# What Does a VOC-Domain Protein Ask of a Small Binder?

Let's begin with the two chains. The target is a VOC domain-containing protein from the bacterium *Mucilaginibacter*, and this sequence may be only one domain of it.

Target sequence: MKIKHVTVFVSDMEEAVGFFTEKLGFSTPETIPIDKYNEVPIRINNADQYLNLVMDENKDGFKSRIILSTDDCLKDYHQLKTQGIDFKGQPQYLSSGLYAEFCDNYGNEYVLLEERDYTEV

Facing it is a 78-residue minibinder.

Starting binder sequence: NSEKSREKIEKFARKYADSFGDPDTLNLVANTLMEFAELAEIKEAKPEEYKNLRGFLLYIGKSYGMYDEVKELIEELE

The predicted pose of the binder on its target:
Amino acid sequence: MKIKHVTVFVSDMEEAVGFFTEKLGFSTPETIPIDKYNEVPIRINNADQYLNLVMDENKDGFKSRIILSTDDCLKDYHQLKTQGIDFKGQPQYLSSGLYAEFCDNYGNEYVLLEERDYTEV
Amino acid sequence: NSEKSREKIEKFARKYADSFGDPDTLNLVANTLMEFAELAEIKEAKPEEYKNLRGFLLYIGKSYGMYDEVKELIEELE
């Protein structure tokens, strides 16, 4: 089995699409069907998996915690801070990687995770 | 000992304050050096953690053109 997508509840779809595309640099399909504005797929680079943004007008959807794998957490951290992402704190070392955390405006959490074998550097 | 290690790390951080791009990266390096100094005292009990953290510090040093300076401090701490 594979993960096809992860549901992310949002309460303002136009704002959310802007957050993922303009600040995070992710992509939508070139054409978003007008009759599907309650659900918008967000692709991360050329990955097969995607985030499915689901409109949550009543704000009763669950909050997601999404792990975003990266080859360079420090580079992405600084680039995202420049784009206005408000990180919960500075990047932190783990025994097998480096991570940093942020939230969106809807209470969903995101982790930039760099996994690396530092014994091979 | 750990107070002497902290003094060495603080001196390093003051000397190279502008060498790691920004204050957040400098803080990461300094805090990780303090964690390394503690881990070096028990490296025989946690050899893989010691090896990984040592490699992380060298990796970050290399990324900022600070490999030799970081390696020298690591050798003083271990």

Where do they meet? On the target, the site draws on helix residues Leu74, Tyr77, His78 and Lys81, and on strand residues Tyr93, Leu94, Leu98 and Glu114. Loops add Asp71, Gln90, Pro91, Ser95, Arg116, Tyr118, Thr119 and Val121. It is a mixed surface: greasy patches, aromatic rings and a few charges.

The binder meets it with two helices and a loop. At the start of helix 2, and in the loop just before it, Asp22, Asp24, Thr25 and Leu28 face the target's Leu74, Tyr77, His78, Lys81 and Gln90 region. On helix 3, Lys51, Asn52, Leu53, Phe56 and Tyr59 face the strands and the loop from Arg116 to Val121.

A word of caution: the structures here, and every verdict on binding, are computed and not measured at the bench. Whether any of these designs really binds is unknown.

Each variant below is compared with the template, meaning the best design so far. A mutation joins the template only if its variant is predicted to be better.

## 1. Y59M

Q: The binder's Tyr59, on helix 3, packs against the target's Arg116, Tyr118 and Val121. The mutation swaps its ring for methionine's flexible chain. Would Y59M hurt how this binder sticks to the target?

A: Yes, it's predicted to hurt, and the template keeps Tyr59. The model finds no placement for Met59 that it trusts, so there are no new contacts to read. A likely reason is the loss of the aromatic ring, which offers a broad face to Tyr118 and Arg116.

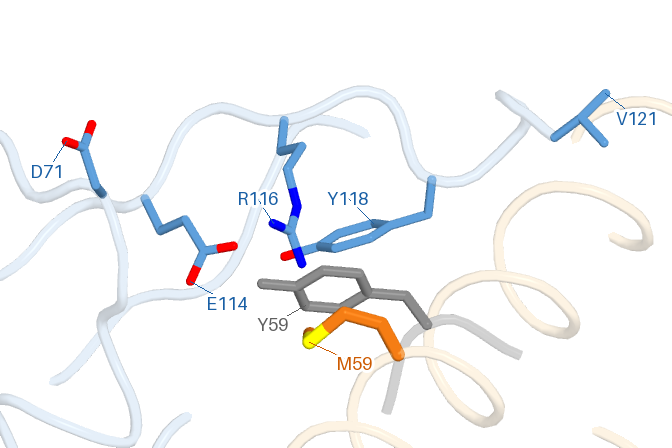
Close-up of Y59M, with the old side chain in gray, the new one in orange, and the target's Asp71, Glu114, Arg116, Tyr118 and Val121 in blue. Here and below, any dashes link polar atoms that lie close in one sampled model; a bond that most other predictions lack is treated as absent in the text.

## 2. K51R

Q: Lys51, also on the binder's helix 3, packs on the target's Thr119. K51R keeps the positive charge but changes the group that carries it. When comparing with the template, has the K51R version improved binding to the target?

A: No, predicted binding is on a par, and Lys51 stays. Arg51 only grazes Thr119. Since Thr119 carries no charge, exchanging one positive side chain for another probably matters little here.

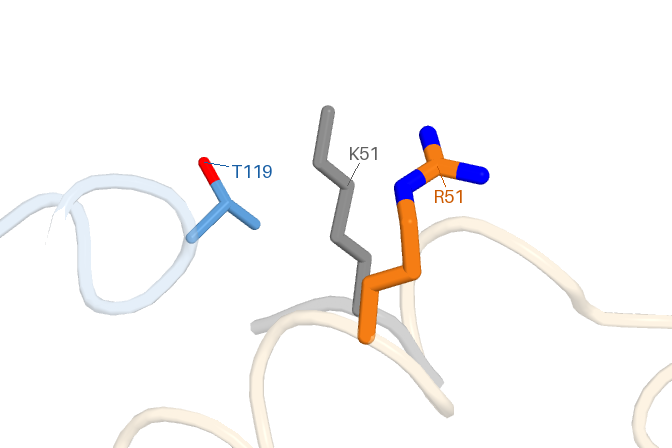
Close-up of K51R beside the target's Thr119.

## 3. D24R

Q: Asp24, on the binder's helix 2, is busy. It hydrogen-bonds to the target's Tyr77, packs on Tyr77 and Gln90, and forms a salt bridge with Lys81. D24R reverses its charge. Is it correct to say that this variant outperforms the template in binding the target?

A: Incorrect; performance is predicted to be on par, so Asp24 remains. Arg24 gives up the salt bridge, but its side chain hydrogen-bonds to the backbone of the target's Phe87 and packs on Gly89 and Gln90. Nearby, the binder's Asp22 trades its hydrogen bond to His78 for one to Tyr77, and Tyr64 now packs on His78. The new contacts may roughly pay for the lost charge pairing.

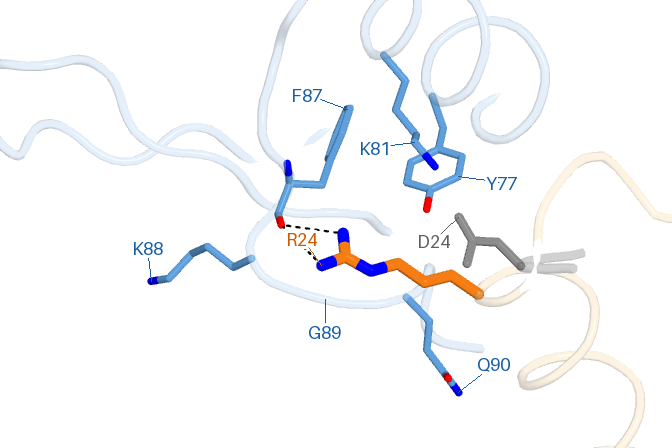
Close-up of D24R with the target's Tyr77, Lys81, Phe87, Lys88, Gly89 and Gln90.

## 4. I60M

Q: Ile60, on the binder's helix 3, makes only slight contact with the target's Leu74. The mutation offers a longer side chain that is still nonpolar. Is the effect of I60M on affinity positive, negative or null?

A: Null, according to the prediction, and the template is unchanged. Met60 does pack more fully on Leu74, yet the extra contact brings no predicted gain. One greasy side chain replaces another at the rim, which may be why so little changes.

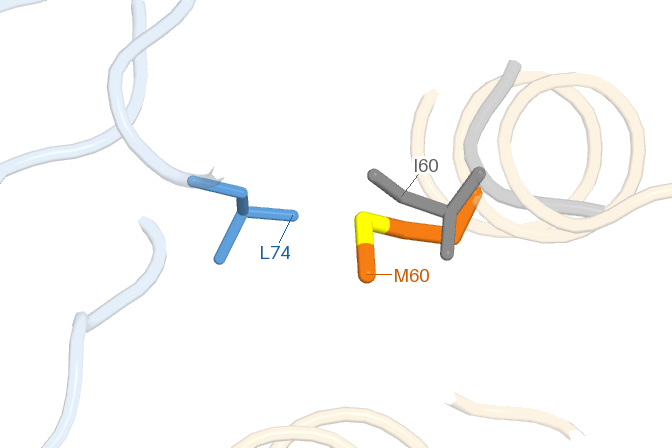
Close-up of I60M beside the target's Leu74.

## 5. Y64N

Q: Further along helix 3, the binder's Tyr64 lightly brushes the target's Leu74 and His78. Y64N replaces the ring with a small polar side chain. Can the Y64N variant out-bind the template?

A: No, it is predicted to tie, and Tyr64 stays. Asn64 has no lasting contact with the target. Elsewhere, the binder's Tyr59 lets go of Val121 while Leu58 begins to pack on it. Tyr64 had little contact to lose, which probably explains the small effect.

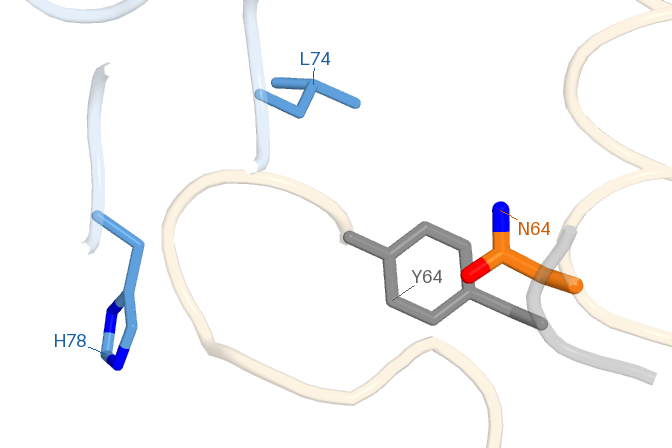
Close-up of Y64N with the target's Leu74 and His78.

## 6. F56Y

Q: Phe56 sits in the middle of the binder's helix 3 contacts, packed against the target's Tyr93, Leu98 and Tyr118. F56Y keeps the ring and adds a hydroxyl. Is binding to the target worse or better with F56Y?

A: Worse, by prediction, so Phe56 is retained. The model reaches no dependable placement for Tyr56, and its contacts can't be listed. The likely problem is polarity: the added hydroxyl may be poorly served in a spot where phenylalanine meets mostly greasy and aromatic surface.

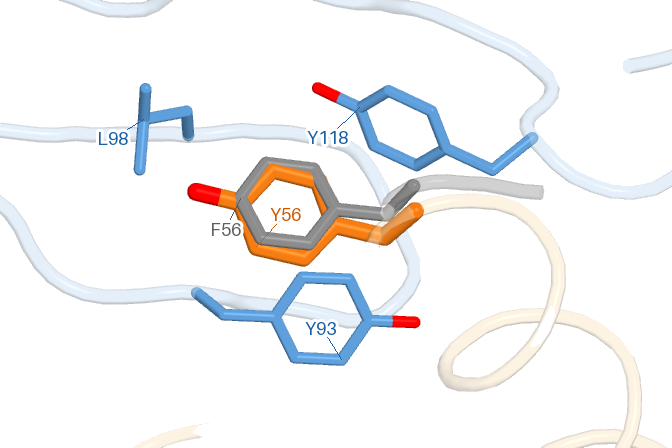
Close-up of F56Y with the target's Tyr93, Leu98 and Tyr118.

## 7. K51L

Q: Back to Lys51 and its packing on the target's Thr119. This time the mutation removes the charge altogether. Would K51L hurt how this binder sticks to the target?

A: No, likely no real effect is the prediction, and the template still carries Lys51. Leu51 touches Thr119 only in passing, much as Arg51 does. With arginine and leucine both level with lysine, the charge at this position seems to count for little.

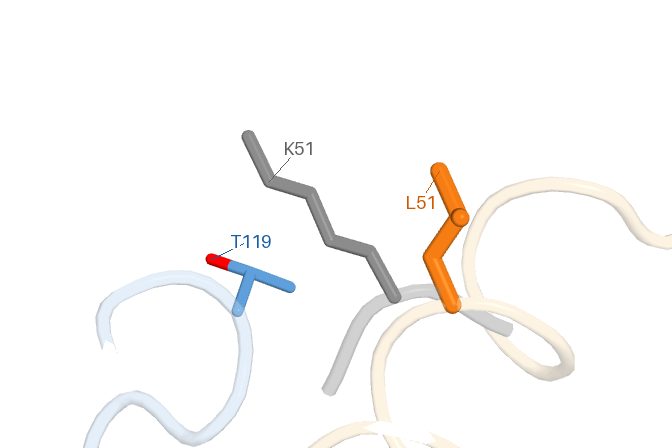
Close-up of K51L beside the target's Thr119.

## 8. N52M

Q: Next door, the binder's Asn52 uses its side chain to hydrogen-bond to the backbone of the target's Tyr118, and it packs on Thr119. N52M puts a longer, nonpolar side chain there. When comparing with the template, has binding improved?

A: No, binding is predicted to decline, and Asn52 is kept. No reliable position emerges for Met52. The probable cost is the hydrogen bond, because methionine is a poor substitute for asparagine's polar amide.

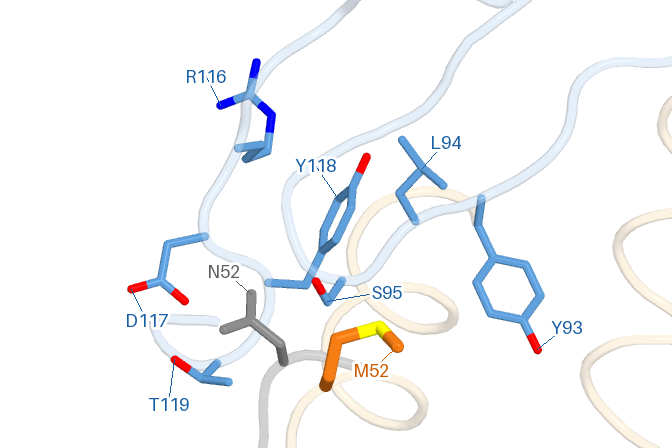
Close-up of N52M with the target's Tyr93, Leu94, Ser95, Arg116, Asp117, Tyr118 and Thr119.

## 9. Y59W

Q: Tyr59 returns, packed on the target's Arg116, Tyr118 and Val121. Now the replacement is another aromatic, and a larger one. Is it correct to say that the Y59W variant outperforms the template?

A: Incorrect; it is predicted to perform on par, and the template holds on to Tyr59. Trp59 still packs on Arg116 and Tyr118 but loses Val121. Set beside the weaker prediction for methionine, this suggests that a broad aromatic ring is what suits the position, whether tyrosine or tryptophan supplies it.

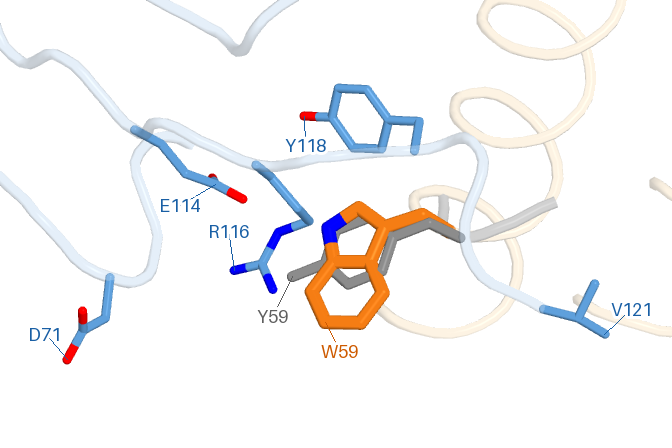
Close-up of Y59W with the target's Asp71, Glu114, Arg116, Tyr118 and Val121.

## 10. G55M

Q: Gly55 has no side chain to speak of, and on helix 3 it just skims the target's Tyr118 and Val121. G55M adds a long one. Is the effect on affinity positive, negative or null?

A: Negative, and the predicted drop is large. Gly55 stays in the template. The model offers no trustworthy arrangement for Met55. Size is the natural suspect: where glycine already lies close to the target, a bulky side chain may have nowhere to go.

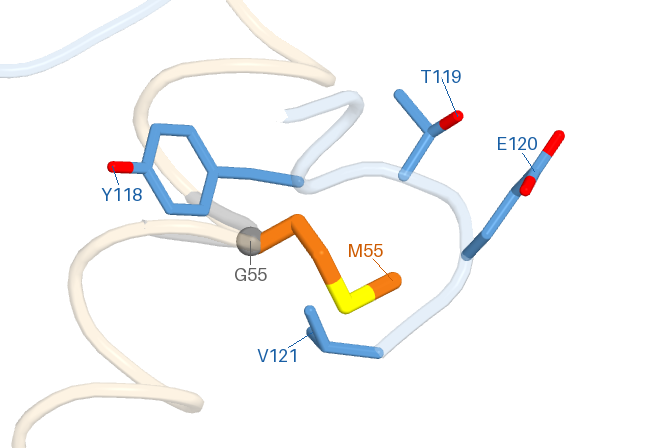
Close-up of G55M, laid onto the earlier design's pose, with the target's Tyr118, Thr119, Glu120 and Val121.

## 11. F56I

Q: Phe56 and its partners, the target's Tyr93, Leu98 and Tyr118, come up again. F56I stays nonpolar but gives up the ring. Can this variant out-bind the template?

A: No, it is predicted to fall short, so Phe56 survives once more. Ile56 has no settled placement to describe. Tyrosine keeps the ring but adds polarity; isoleucine stays greasy but lacks the ring. Since both are predicted to be worse, the site probably favors a side chain that is both aromatic and nonpolar.

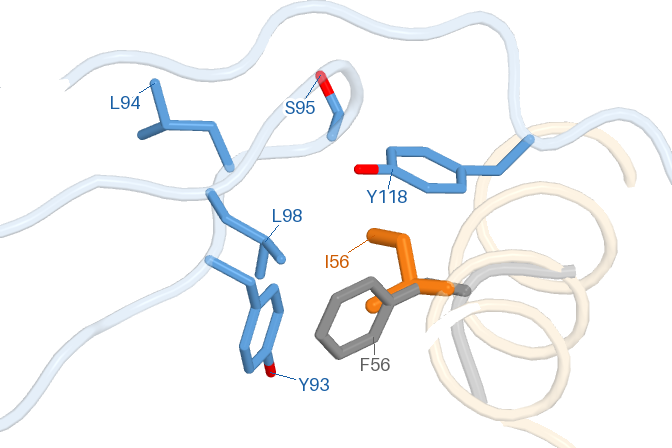
Close-up of F56I with the target's Tyr93, Leu94, Ser95, Leu98 and Tyr118.

## 12. T25I

Q: Thr25, near the start of the binder's helix 2, hydrogen-bonds to the target's His78. T25I gives up that polar group for a larger, nonpolar side chain. Is binding to the target worse or better with T25I?

A: Better, according to the prediction, and Ile25 enters the template. It packs on the target's Leu74 in place of the hydrogen bond to His78. Greasy contact with Leu74 is plausibly worth more here than that one polar link.

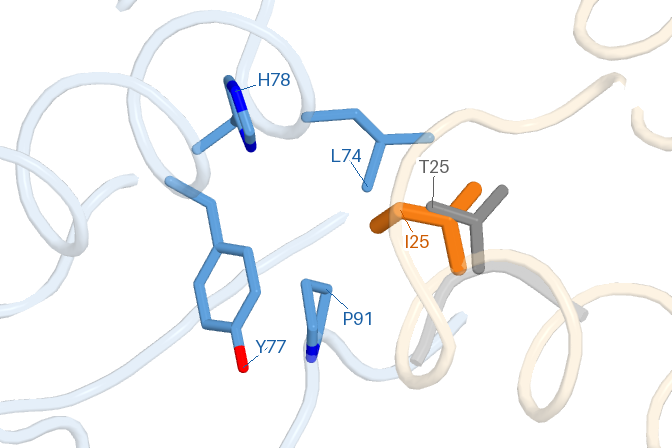
Close-up of T25I with the target's Leu74, Tyr77, His78 and Pro91.

## 13. K46F

Q: Lys46 lies in a binder loop, with no lasting contact to the target. K46F trades its charge for an aromatic ring. Would this mutation hurt how the binder sticks to the target?

A: No, it should help, actually, as far as the prediction goes. Phe46 joins Ile25 in the template. Yet Phe46 has no lasting contact with the target either, so the contacts leave this gain unexplained.

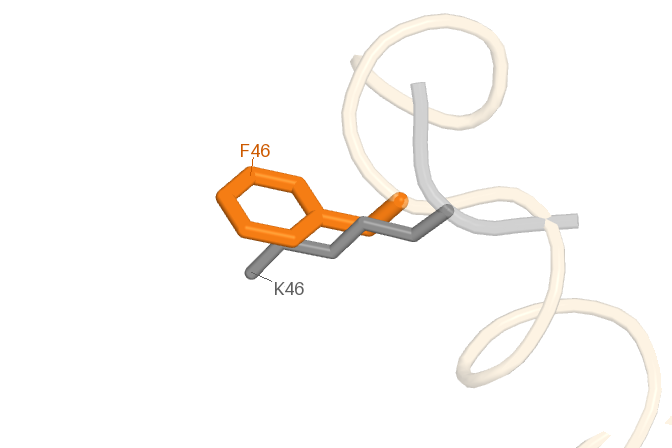
Close-up of K46F, where no target residue is close enough to be drawn.

## 14. I25T

Q: What if position 25 goes back to threonine, now that Phe46 is present? The template's Ile25 packs on the target's Leu74, and I25T removes that nonpolar bulk. Has the variant improved binding compared with the template?

A: No, binding is predicted to decline sharply, and Ile25 stays. Thr25 hydrogen-bonds to His78 again, and the binder's Tyr64 does too. But Leu28 no longer packs on Leu74, and Leu53 loses its backbone hydrogen bond to Tyr93. Less greasy contact around Leu74 is a likely part of the cost.

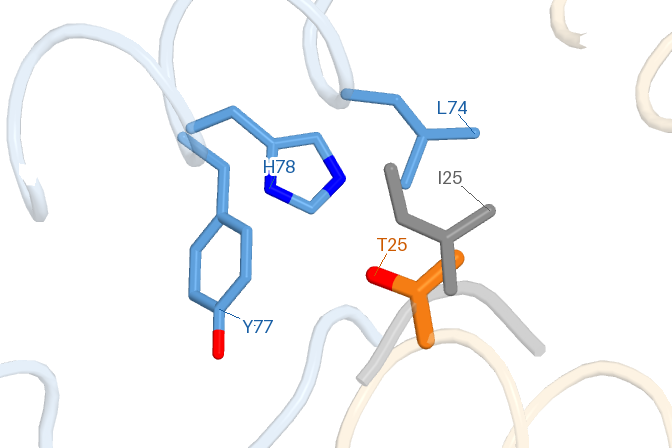
Close-up of I25T with the target's Leu74, Tyr77 and His78.

## 15. L53F

Q: Leu53, on the binder's helix 3, packs on the target's Tyr93 and hydrogen-bonds to it through its own backbone. L53F brings in a bulkier aromatic side chain. Is it correct to say that it outperforms the template?

A: Incorrect; it is predicted to underperform, so Leu53 remains. Phe53 keeps both the packing and the backbone hydrogen bond, while the binder's Leu28 stops packing on Pro91. The larger ring may fit less comfortably, but the contacts alone don't settle the matter.

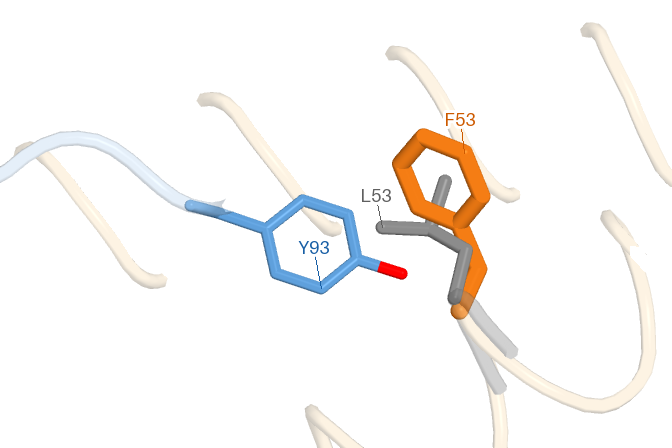
Close-up of L53F beside the target's Tyr93.

## 16. I25L

Q: Ile25 packs on the target's Leu74, and leucine is just as greasy and about the same size. Is the effect of I25L on affinity positive, negative or null?

A: Negative, with a large predicted loss, and Ile25 keeps its place. Leu25 still packs on Leu74, but the binder's Asp22 loses its salt bridge with Lys81. Greasiness alone therefore can't account for isoleucine's advantage. Side-chain shape may matter too, since the two differ mainly in where they branch.

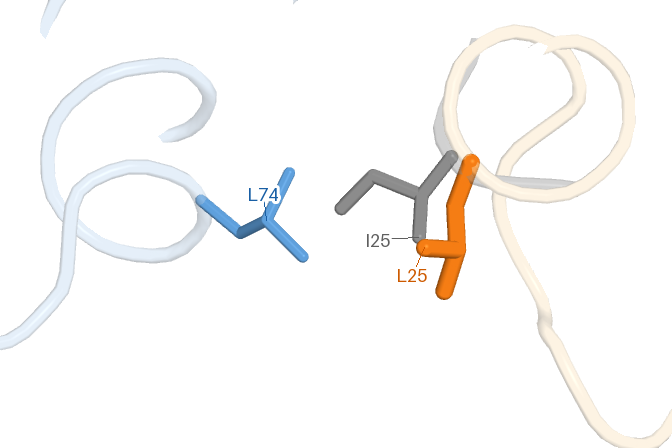
Close-up of I25L beside the target's Leu74.

## 17. E35S

Q: Glu35 is on the binder's helix 2, without lasting contact to the target. E35S replaces its negative charge with a small, neutral side chain. Can the E35S variant out-bind the template?

A: Yes, it can, by prediction, and Ser35 is carried forward. Ser35 doesn't hold on to the target either. The variant even loses Leu28's packing on Pro91 and Leu53's backbone hydrogen bond to Tyr93, so the listed contacts don't explain the gain.

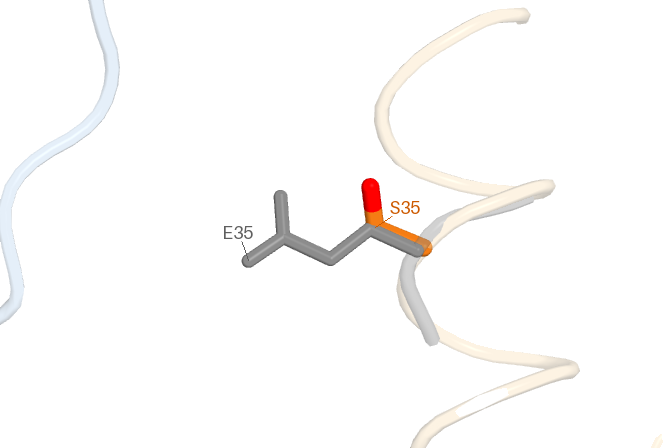
Close-up of E35S, where no target residue is close enough to be drawn.

## The best design

The overall best is this last variant, which combines T25I, K46F and E35S. It is predicted to be far better than the starting design, and the model is confident of its interface.

Final binder sequence: NSEKSREKIEKFARKYADSFGDPDILNLVANTLMSFAELAEIKEAFPEEYKNLRGFLLYIGKSYGMYDEVKELIEELE

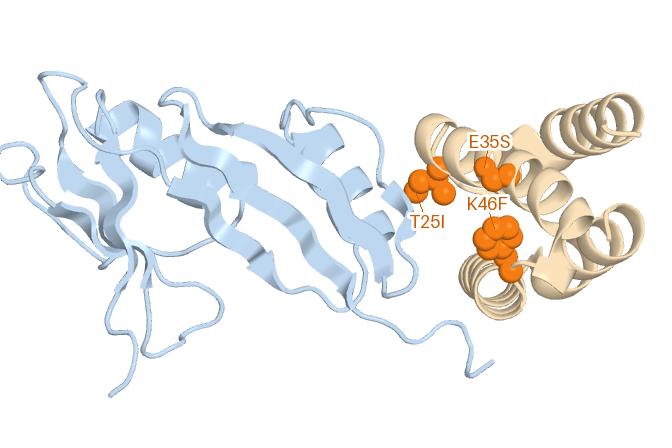
The whole final complex, with the target in pale blue, the binder in pale orange, and the side chains that differ from the start as orange spheres.

## What does this target want from a binder?

Around the target's Leu74, the predictions favor isoleucine at binder position 25. Threonine and leucine both fare far worse there once Phe46 is in place. Close by, acids suit the target's Lys81: in the final model, Asp22 and Asp24 both form salt bridges with it. Asp24 is not strictly required, though, since arginine ties with it in the starting background. Asn27 also hydrogen-bonds to Gln90, but no variant tests it.

On helix 3, position 56 wants a ring without a polar group, so phenylalanine is favored over tyrosine and isoleucine against Tyr93, Leu98 and Tyr118. Position 59 wants a broad aromatic; tyrosine and tryptophan tie, while methionine is worse. Position 52 favors asparagine, which in the final model hydrogen-bonds to Tyr93 and to the backbone of Ser95. Position 53 favors leucine over phenylalanine.

What should a designer avoid? Above all, bulk at Gly55, and also a greasy replacement for Asn52. Positions 51, 60 and 64 look forgiving in the swaps tried, so they are poor places to expect large gains.

Finally, K46F and E35S are predicted to help without touching the target. The lesson is modest: positions away from the interface deserve testing, even when the contacts can't say why they matter.